# Mutating a nanobody against zebrafish glutaredoxin-related protein 5

The target is the glutaredoxin domain of mitochondrial glutaredoxin-related protein 5 from Danio rerio.

Target sequence: QKNLEEMVKKDKVVVFMKGTPAQPMCGFSNAVVQILRMHGVDNYASYNVLDDQDVRQGIKTFSNWPTIPQVFFNGEFVGGCDILLQMHQSGDLVEELQKLGIRS

Starting nanobody, numbered sequentially rather than by an antibody scheme: QWQLVESGGGLVQAGGSLRLSCTASGFTLSKATVGWYRQTAGNEREWVALISSYLPPEYADSVKGRFTISRDNAKNTVYLQMNSLKPEDTAVYYCTALDYDSETRKVSRYWGQGTPVTVSS

Co-folded model of the target and the binder:
């Protein structure tokens, strides 16, 4: 059985998405990938929820959030596409990634 | 102090309608992503509907076509219009908001205290 606590802490940035960063399978998952790419973040853990229905349902229960994608920073739920887009548009995402030590 | 307050719950006959309200104080819902969950005794909380600042509303399959979520930013309020109610819709309904505050750079999650809905046959 999957250990979601370990999965969300696997990397400093963890993304639960439809598809993979190389081949996103929905527009919202693609938007998260592109936002991270714009900030030079190309090396992060990702889980394709289309490959594992237990993970897909489990992460929604774990985060108490009903939609995919879901983004975690340092094991803490940040939000989905909408929140990450807000951080990107405000310029705040640069500083959050710097706090994680993954953007110089 | 922040607060989310649900209202509009009550007792209604099957086939009837209710409109739930979720009003925020101490923070602004206009940029928040707001959802409704419901919970019956002895069960896990079940998602019902979601409205975000930039994305179309989403609904659980069990309520699609019967429930409508909407936002009135002037009143800092999100509504859940529940039509064609069934006994299985009986639950305590909770409003939740996920809000990003760019001053603190924190994502905060808020929950209301719940409003009970009973649908009798």
């Amino acid at each position: 059985q999957k250990n979601l606590e370990e999965m969300v802490k696997k990397d400093k940035v963890v993304v639960f998405m439809k598809g993979t960063p190389a081949q996103p399978m929905c527009g919202f998952s693609n938007a998260v990938v592109q936002i991270l790419r714009m900030h030079g973040v190309d090396n992060y853990a990702s889980y394709n929820v289309l490959d594992d229905q237990d993970v897909r349902q489990g992460i929604k229960t774990f985060s108490n959030w009903p939609t995919i994608p879901q983004v975690f920073f340092n094991g803490e739920f940040v939000g989905g596409c909408d929140i990450l887009l807000q951080m990107h548009q405000s310029g705040d995402l640069v500083e959050e990634l710097q706090k994680l030590g993954i953007r110089s | 102090q922040w607060q989310l307050v649900e209202s509009g719950g009550g007792l209604v006959q099957a086939g009837g309608s209710l409109r739930l309200s979720c009003t925020a104080s101490g923070f602004t819902l206009s940029k928040a992503t707001v959802g409704w969950y419901r919970q019956t005794a002895g069960n896990e909380r079940e998602w019902v509907a979601l409205i975000s600042s930039y994305l179309p509303p989403e609904y659980a399959d069990s309520v699609k076509g019967r429930f409508t979520i909407s936002r009135d930013n002037a009143k800092n309020t999100v509504y859940l219009q529940m039509n064609s109610l069934k006994p299985e819709d009986t639950a305590v309904y909770y409003c939740t908001a996920l809000d990003y505050d760019s001053e603190t750079r924190k994502v905060s999650r808020y929950w209301g205290q719940g409003t009970p809905v009973t649908v009798s046959s």

Every structure and effect on binding here is a computed prediction, presumably reasonable but not measured.

## Trial 1: Tyr54→Arg, Glu58→Gln, Ser102→His

Q: What happens with Tyr54→Arg and Glu58→Gln in the binder's CDR2 loop, plus Ser102→His in CDR3?

A: The design ranks about the same, so the start remains the incumbent, the best design so far. Arg54 keeps tyrosine's contacts with target Leu85 and Gln86, adding a salt bridge to target Asp82 and a hydrogen bond to Gln89. Binder positions 58 and 102 only graze the target, before and after.

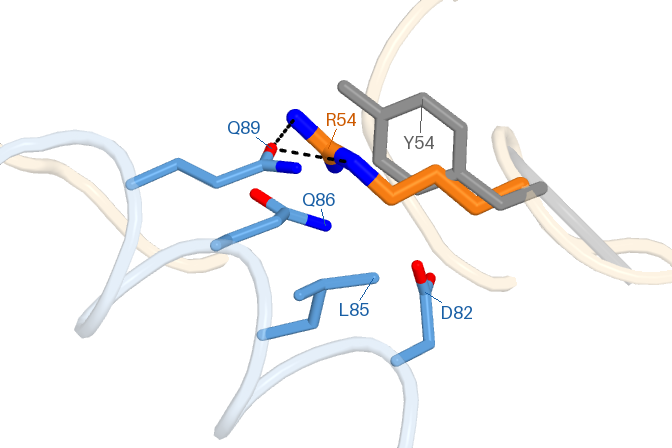
Tyr54→Arg, with the old side chain in gray, the new one in orange, and target Asp82, Leu85, Gln86 and Gln89 in blue. Each close-up shows one of several predicted models, with close polar atoms joined by dashes; the description keeps to bonds found in a majority of the models.

## Trial 2: Ser52→Tyr, Leu55→Trp, Leu98→Phe, Arg109→Val

Q: How do the aromatic mutations Ser52→Tyr, Leu55→Trp and Leu98→Phe fare alongside Arg109→Val?

A: Predicted binding hardly changes, and the incumbent stays. In CDR2, Tyr52 reaches target Phe28 and Thr67, while Trp55 spreads from target Phe28 to Ala31, Cys81, Asp82 and Leu85. In CDR3, Phe98 trades target Phe77 for Pro66, and Val109 loses arginine's hydrogen bonds to the target backbone at Ser63 and Asn64. Gains and losses may cancel.

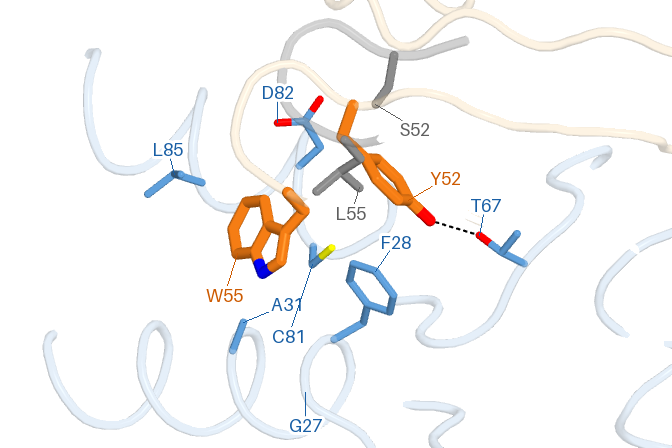
Leu55→Trp and Ser52→Tyr, with target residues including Phe28, Thr67 and Asp82.

## Trial 3: Tyr54→Arg, Ser102→His

Q: What do Tyr54→Arg and Ser102→His do as a pair?

A: They rank level with the incumbent and are not kept. Arg54 hydrogen-bonds to target Gln89, and His102 to target Asp92, which serine only brushed. Binder Tyr37 meanwhile loses its bond to the backbone of target Asn64, possibly offsetting these additions.

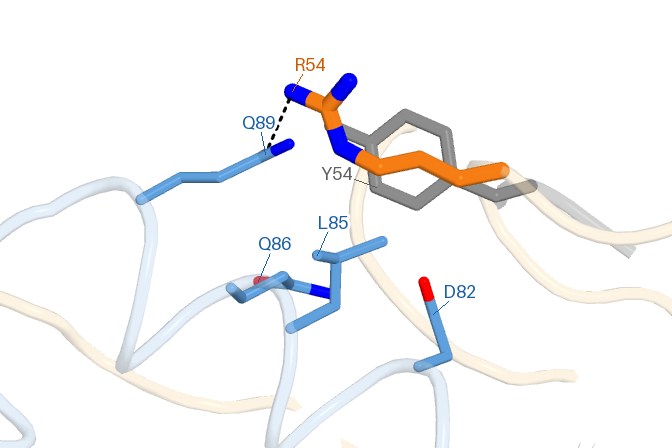
Tyr54→Arg beside target Asp82, Leu85, Gln86 and Gln89.

## Trial 4: Tyr54→Arg, Leu55→Gly, Val107→Thr

Q: Where does a design with Tyr54→Arg, Leu55→Gly and Val107→Thr rank?

A: About even with the incumbent, which stands. Arg54 forms a salt bridge with target Asp82, while Gly55, lacking a side chain, gives up target Phe28. In CDR3, Thr107 rests against target Val78 as valine did and adds a hydrogen bond to its backbone.

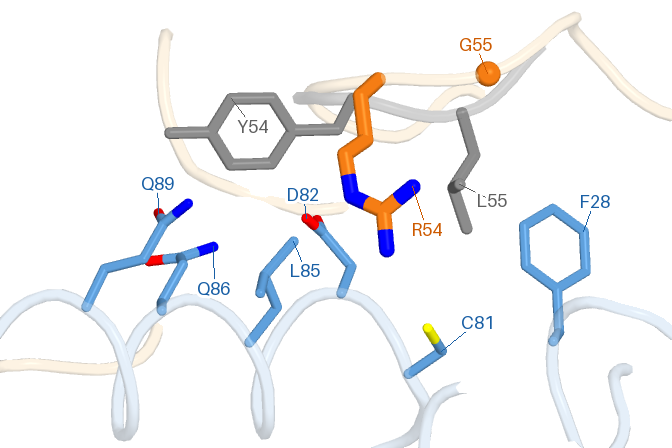
Tyr54→Arg and Leu55→Gly, with target residues including Phe28, Asp82 and Leu85.

## Trial 5: Tyr54→Arg, Arg109→Gln

Q: What follows when Tyr54→Arg is paired with Arg109→Gln?

A: The pair is predicted to impair binding and is dropped. The binder cannot be placed reliably, so its new contacts are unknown. Earlier designs tolerate Arg54, which casts suspicion on removing Arg109 from target Ser63, Asn64 and Trp65, although trial 2 absorbs that loss amid other mutations.

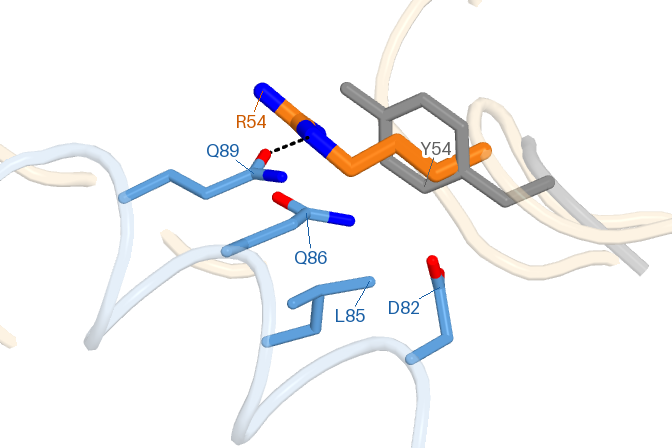
Tyr54→Arg, shown with target Asp82, Leu85, Gln86 and Gln89.

## Trial 6: Lys31→Thr, Arg109→Gln

Q: And if Arg109→Gln comes with Lys31→Thr in CDR1?

A: This design also ranks worse, leaving the incumbent in place. Again no dependable binding geometry emerges. Lys31 bonds to target Gln86 through its backbone, which threonine could also do. The shared Arg109→Gln is therefore the likelier cause, at least in this sequence background.

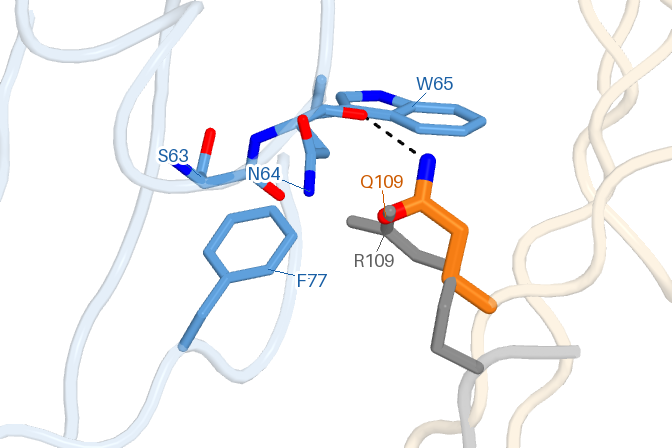
Arg109→Gln, shown with target Ser63, Asn64, Trp65 and Phe77.

## Trial 7: Thr33→Asp, Ser102→His

Q: How does the binder respond to Thr33→Asp in CDR1 together with Ser102→His?

A: It is predicted to bind better and becomes the incumbent. His102 hydrogen-bonds to target Asp92. Asp33 stays against target Trp65 but replaces threonine's hydrogen bond to target Asp82 with a close approach of two negative charges, normally unfavorable. Since the His102 bond also appears in trial 3 without a gain, the contacts do not readily explain this result.

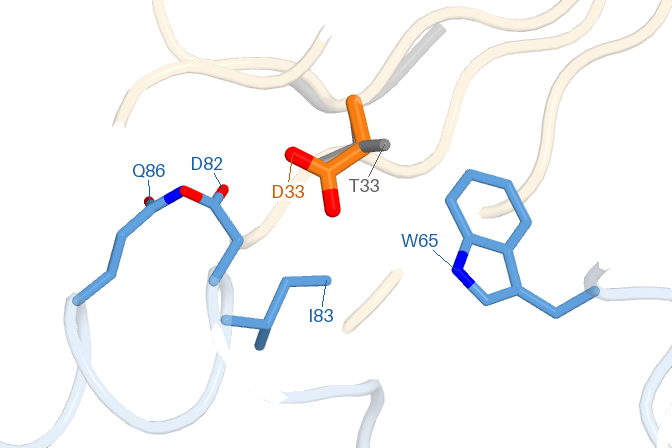
Thr33→Asp among target Trp65, Asp82, Ile83 and Gln86.

## Trial 8: Leu55→Asn, Arg105→Lys

Q: What is the effect of Leu55→Asn in CDR2 and Arg105→Lys in CDR3?

A: The ranking barely moves, and neither is adopted. Asn55 still touches target Phe28 and now hydrogen-bonds to Asp82. Lys105 preserves arginine's salt bridges to target Asp92 and Glu95, suggesting that either positive side chain suits this acidic patch.

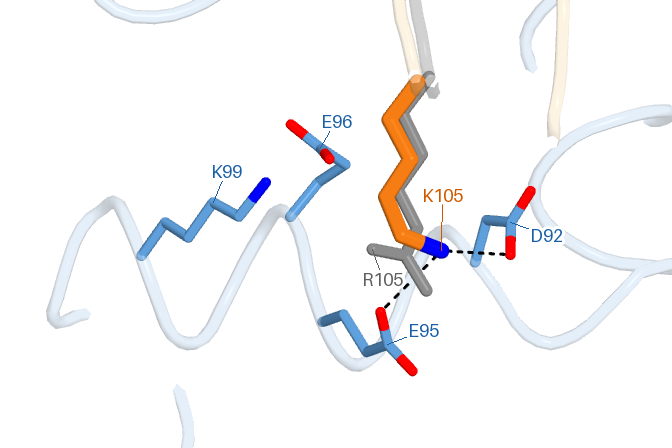
Arg105→Lys with target Asp92, Glu95, Glu96 and Lys99.

## Trial 9: Ser30→Arg, Lys31→Thr, Val107→Thr

Q: What comes of combining Ser30→Arg, Lys31→Thr and Val107→Thr?

A: A near tie in silico, so the incumbent remains. Binder position 30 makes no lasting contact either way, and Thr31 retains the backbone bond to target Gln86. Thr107 adds hydrogen bonds to the backbone of target Phe77 and Val78, while binder Arg109 loses its bond to target Asn64.

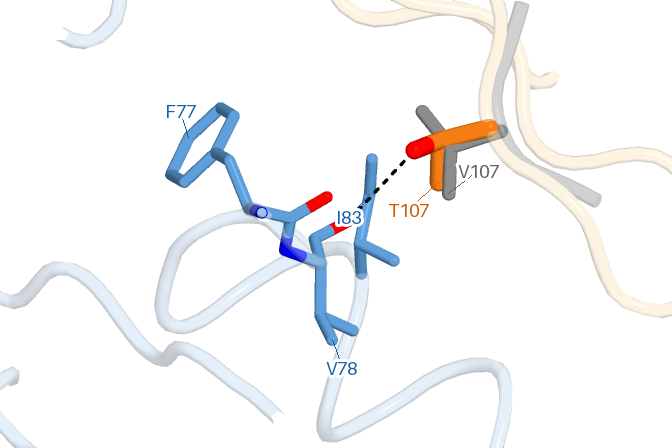
Val107→Thr beside target Phe77, Val78 and Ile83.

## Trial 10: Lys31→Thr, Tyr54→Arg, Glu58→Gln, Asp99→Arg

Q: How do Lys31→Thr, Tyr54→Arg, Glu58→Gln and Asp99→Arg perform together?

A: They outperform the incumbent in silico, and all four are carried forward. Contacts change little: Thr31 and Arg54 keep their predecessors' hydrogen bonds, Gln58 only skims target Phe28 and Thr67, and CDR3 position 99 has no stable contact before or after. The binder's more positive net charge may suit the acidic target surface, but no single mutation can take the credit.

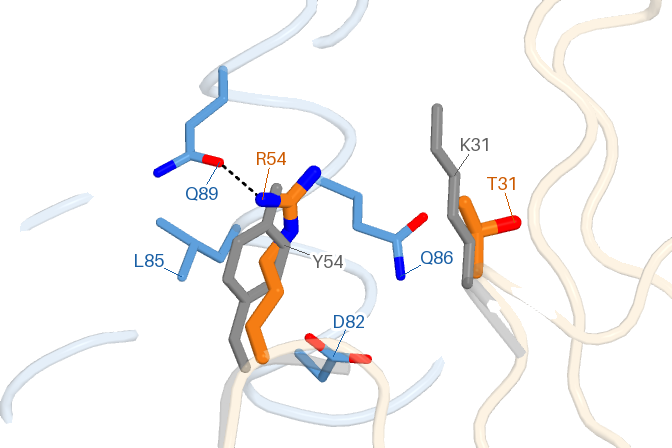
Tyr54→Arg and Lys31→Thr with target Asp82, Leu85, Gln86 and Gln89.

## Trial 11: Pro57→Thr, Lys106→Arg, Arg109→Gln

Q: What do Pro57→Thr, Lys106→Arg and Arg109→Gln do to this incumbent?

A: The design ranks slightly better and takes over. Binder positions 57 and 106 have no lasting target contact. Gln109 keeps the bond to the backbone of target Asn64 but loses arginine's contacts with Ser63 and Trp65, so the contacts do not account for the gain. Set against trials 5 and 6, glutamine's effect here seems to depend on the surrounding sequence.

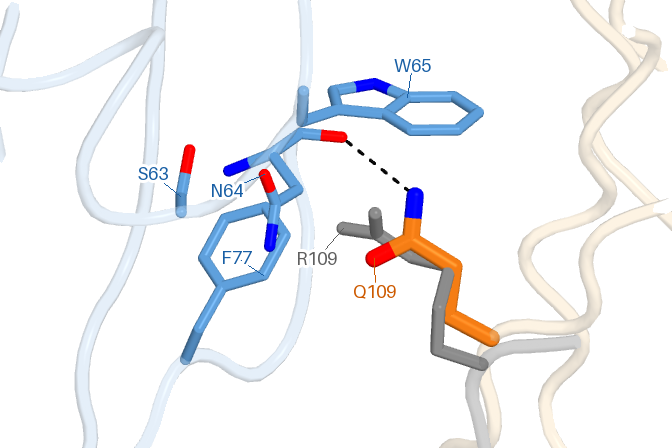
Arg109→Gln near target Ser63, Asn64, Trp65 and Phe77.

## Trial 12: Pro56→Val

Q: What does Pro56→Val in CDR2 do on its own?

A: It is predicted to improve binding and joins the incumbent. Both residues lie against target Phe28, and binder Ser52 and Arg54 actually shed some contacts. The gain belongs to this mutation, yet the contacts leave it unexplained. One possibility is that removing proline's ring lets the loop adopt a less strained shape.

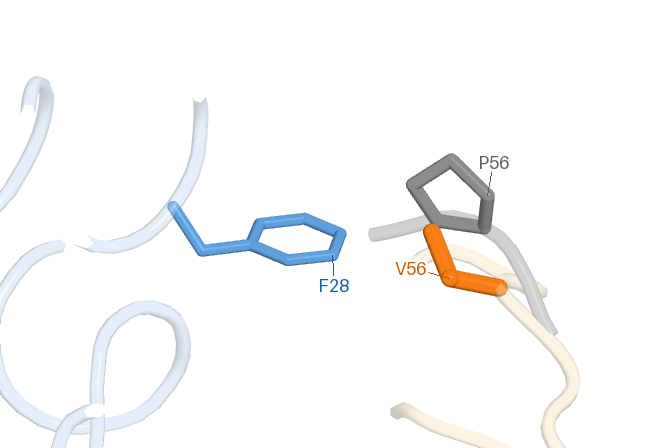
Pro56→Val next to target Phe28.

## Trial 13: Asp33→Ser, Arg54→Lys, Gln109→Phe

Q: What results from Asp33→Ser, Arg54→Lys and Gln109→Phe, one in each CDR?

A: The design is predicted to bind worse and is set aside. The whole binder sits differently. Ser33 leaves target Trp65 and Asp82 for His88 and Gln89, Lys54 moves from target Asp82 and Leu85 to Ser90, and Phe109 abandons target Asn64 for Asn30, Ala31 and Gln34. Which mutation drives the shift is unclear.

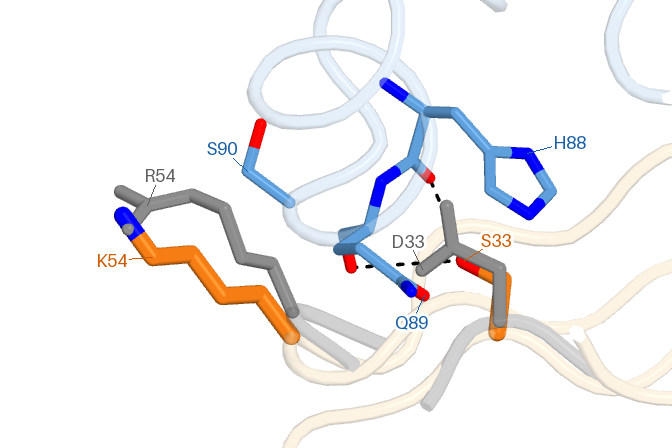
Asp33→Ser and Arg54→Lys with target His88, Gln89 and Ser90, the old binder overlaid on the new pose.

## Trial 14: Thr28→Ser, Val107→Thr

Q: How does the binder fare with Thr28→Ser in CDR1 and Val107→Thr?

A: It ranks slightly better, and both mutations are kept. Binder position 28 has no persistent target contact. Threonine, shaped like valine but bearing a hydroxyl, lets position 107 keep its contact with target Val78 and also bond to that strand's backbone. This may help, though the same bond brings no net gain in trials 4 and 9.

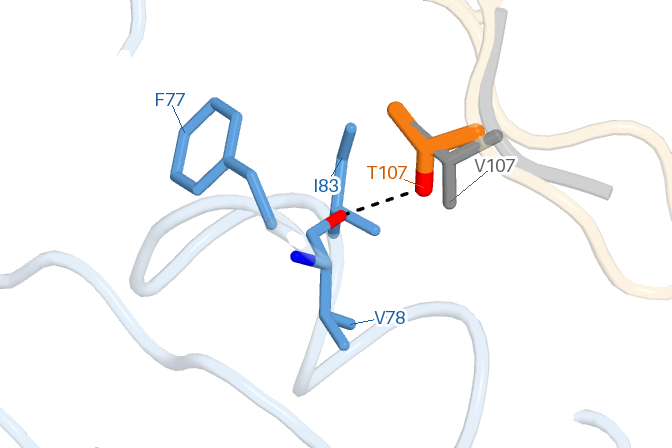
Val107→Thr with target Phe77, Val78 and Ile83.

## Trial 15: Ser30→Arg, Leu55→Gly

Q: What difference do Ser30→Arg and Leu55→Gly make?

A: Very little to predicted binding, so the incumbent holds. Binder Leu55 no longer engages the target consistently in this background, and neither do Gly55, Ser30 or Arg30, which probably explains the indifference.

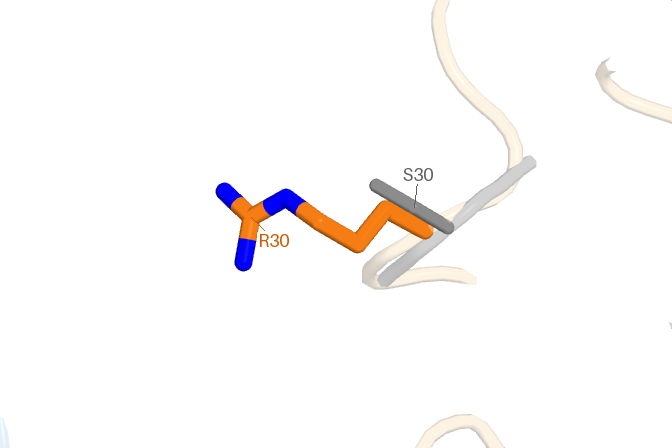
Ser30→Arg, with no target residue near enough to draw.

## Trial 16: Leu98→Phe, Gln109→Tyr

Q: What happens when CDR3 takes Leu98→Phe and Gln109→Tyr?

A: The design ranks far worse and is discarded. Phe98 extends beyond target Trp65 and Phe77 to Val78, Gly79 and Ile83, while binder Thr107 loses both its packing and its hydrogen bond with target Val78. Tyr109 still bonds to target Asn64, but no longer to its backbone. Phe98 may crowd out Thr107, although trial 2 tolerates it in another background and neither mutation is tested alone.

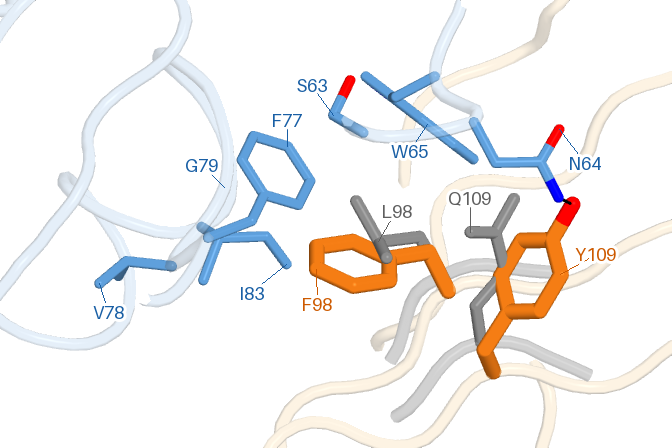
Leu98→Phe and Gln109→Tyr, with target residues including Asn64, Trp65, Phe77 and Val78.

## What this target wants from a binder

The best design overall comes from trial 14. It ranks far better than the start and has a confidently predicted interface. It carries Thr28→Ser, Lys31→Thr, Thr33→Asp, Tyr54→Arg, Pro56→Val, Pro57→Thr, Glu58→Gln, Asp99→Arg, Ser102→His, Lys106→Arg, Val107→Thr and Arg109→Gln.

Final sequence: QWQLVESGGGLVQAGGSLRLSCTASGFSLSTADVGWYRQTAGNEREWVALISSRLVTQYADSVKGRFTISRDNAKNTVYLQMNSLKPEDTAVYYCTALRYDHETRRTSQYWGQGTPVTVSS

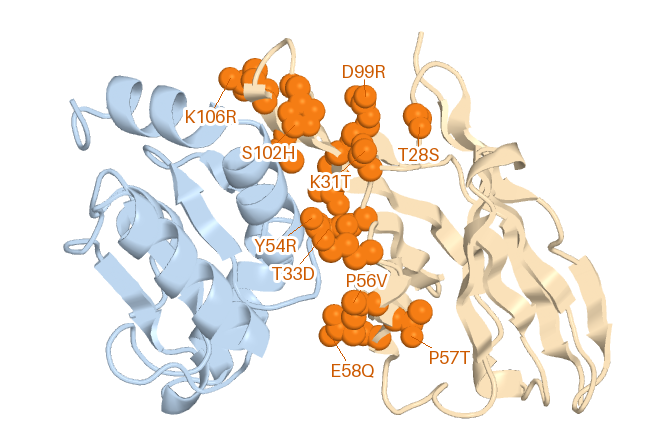
The final complex, with the target in pale blue, the binder in pale orange and side chains that differ from the start as orange spheres.

The predictions favor a hydrophobic center retained from the start. Binder Tyr37 and Trp47 cover target Pro66, binder Leu50 and Leu98 meet target Trp65, and binder Tyr100 lies against target Ile83 and Met87.

Around it, they favor polar partners. Binder Tyr100 and His102 hydrogen-bond to target Asp92, and a positive side chain at binder position 105 pairs with target Asp92 and Glu95. Binder Thr107 and Gln109 bond to the target backbone at Val78 and Asn64, binder Ser53 to target Asp82, and the backbone of binder position 31 to target Gln86.

Other preferences are harder to read from contacts. The predictions favor valine over proline at binder position 56, a set of mutations that raises positive charge, and the pairing of Asp33 with His102 despite the nearby target Asp82. Binder position 55 tolerates anything tried, from glycine to tryptophan.

They disfavor aromatic residues at binder positions 98 and 109 together, and position 109 needs care generally: both designs with a ring there underperform in silico, and glutamine is accepted only after other mutations. Extra contacts alone do not reliably improve predicted binding.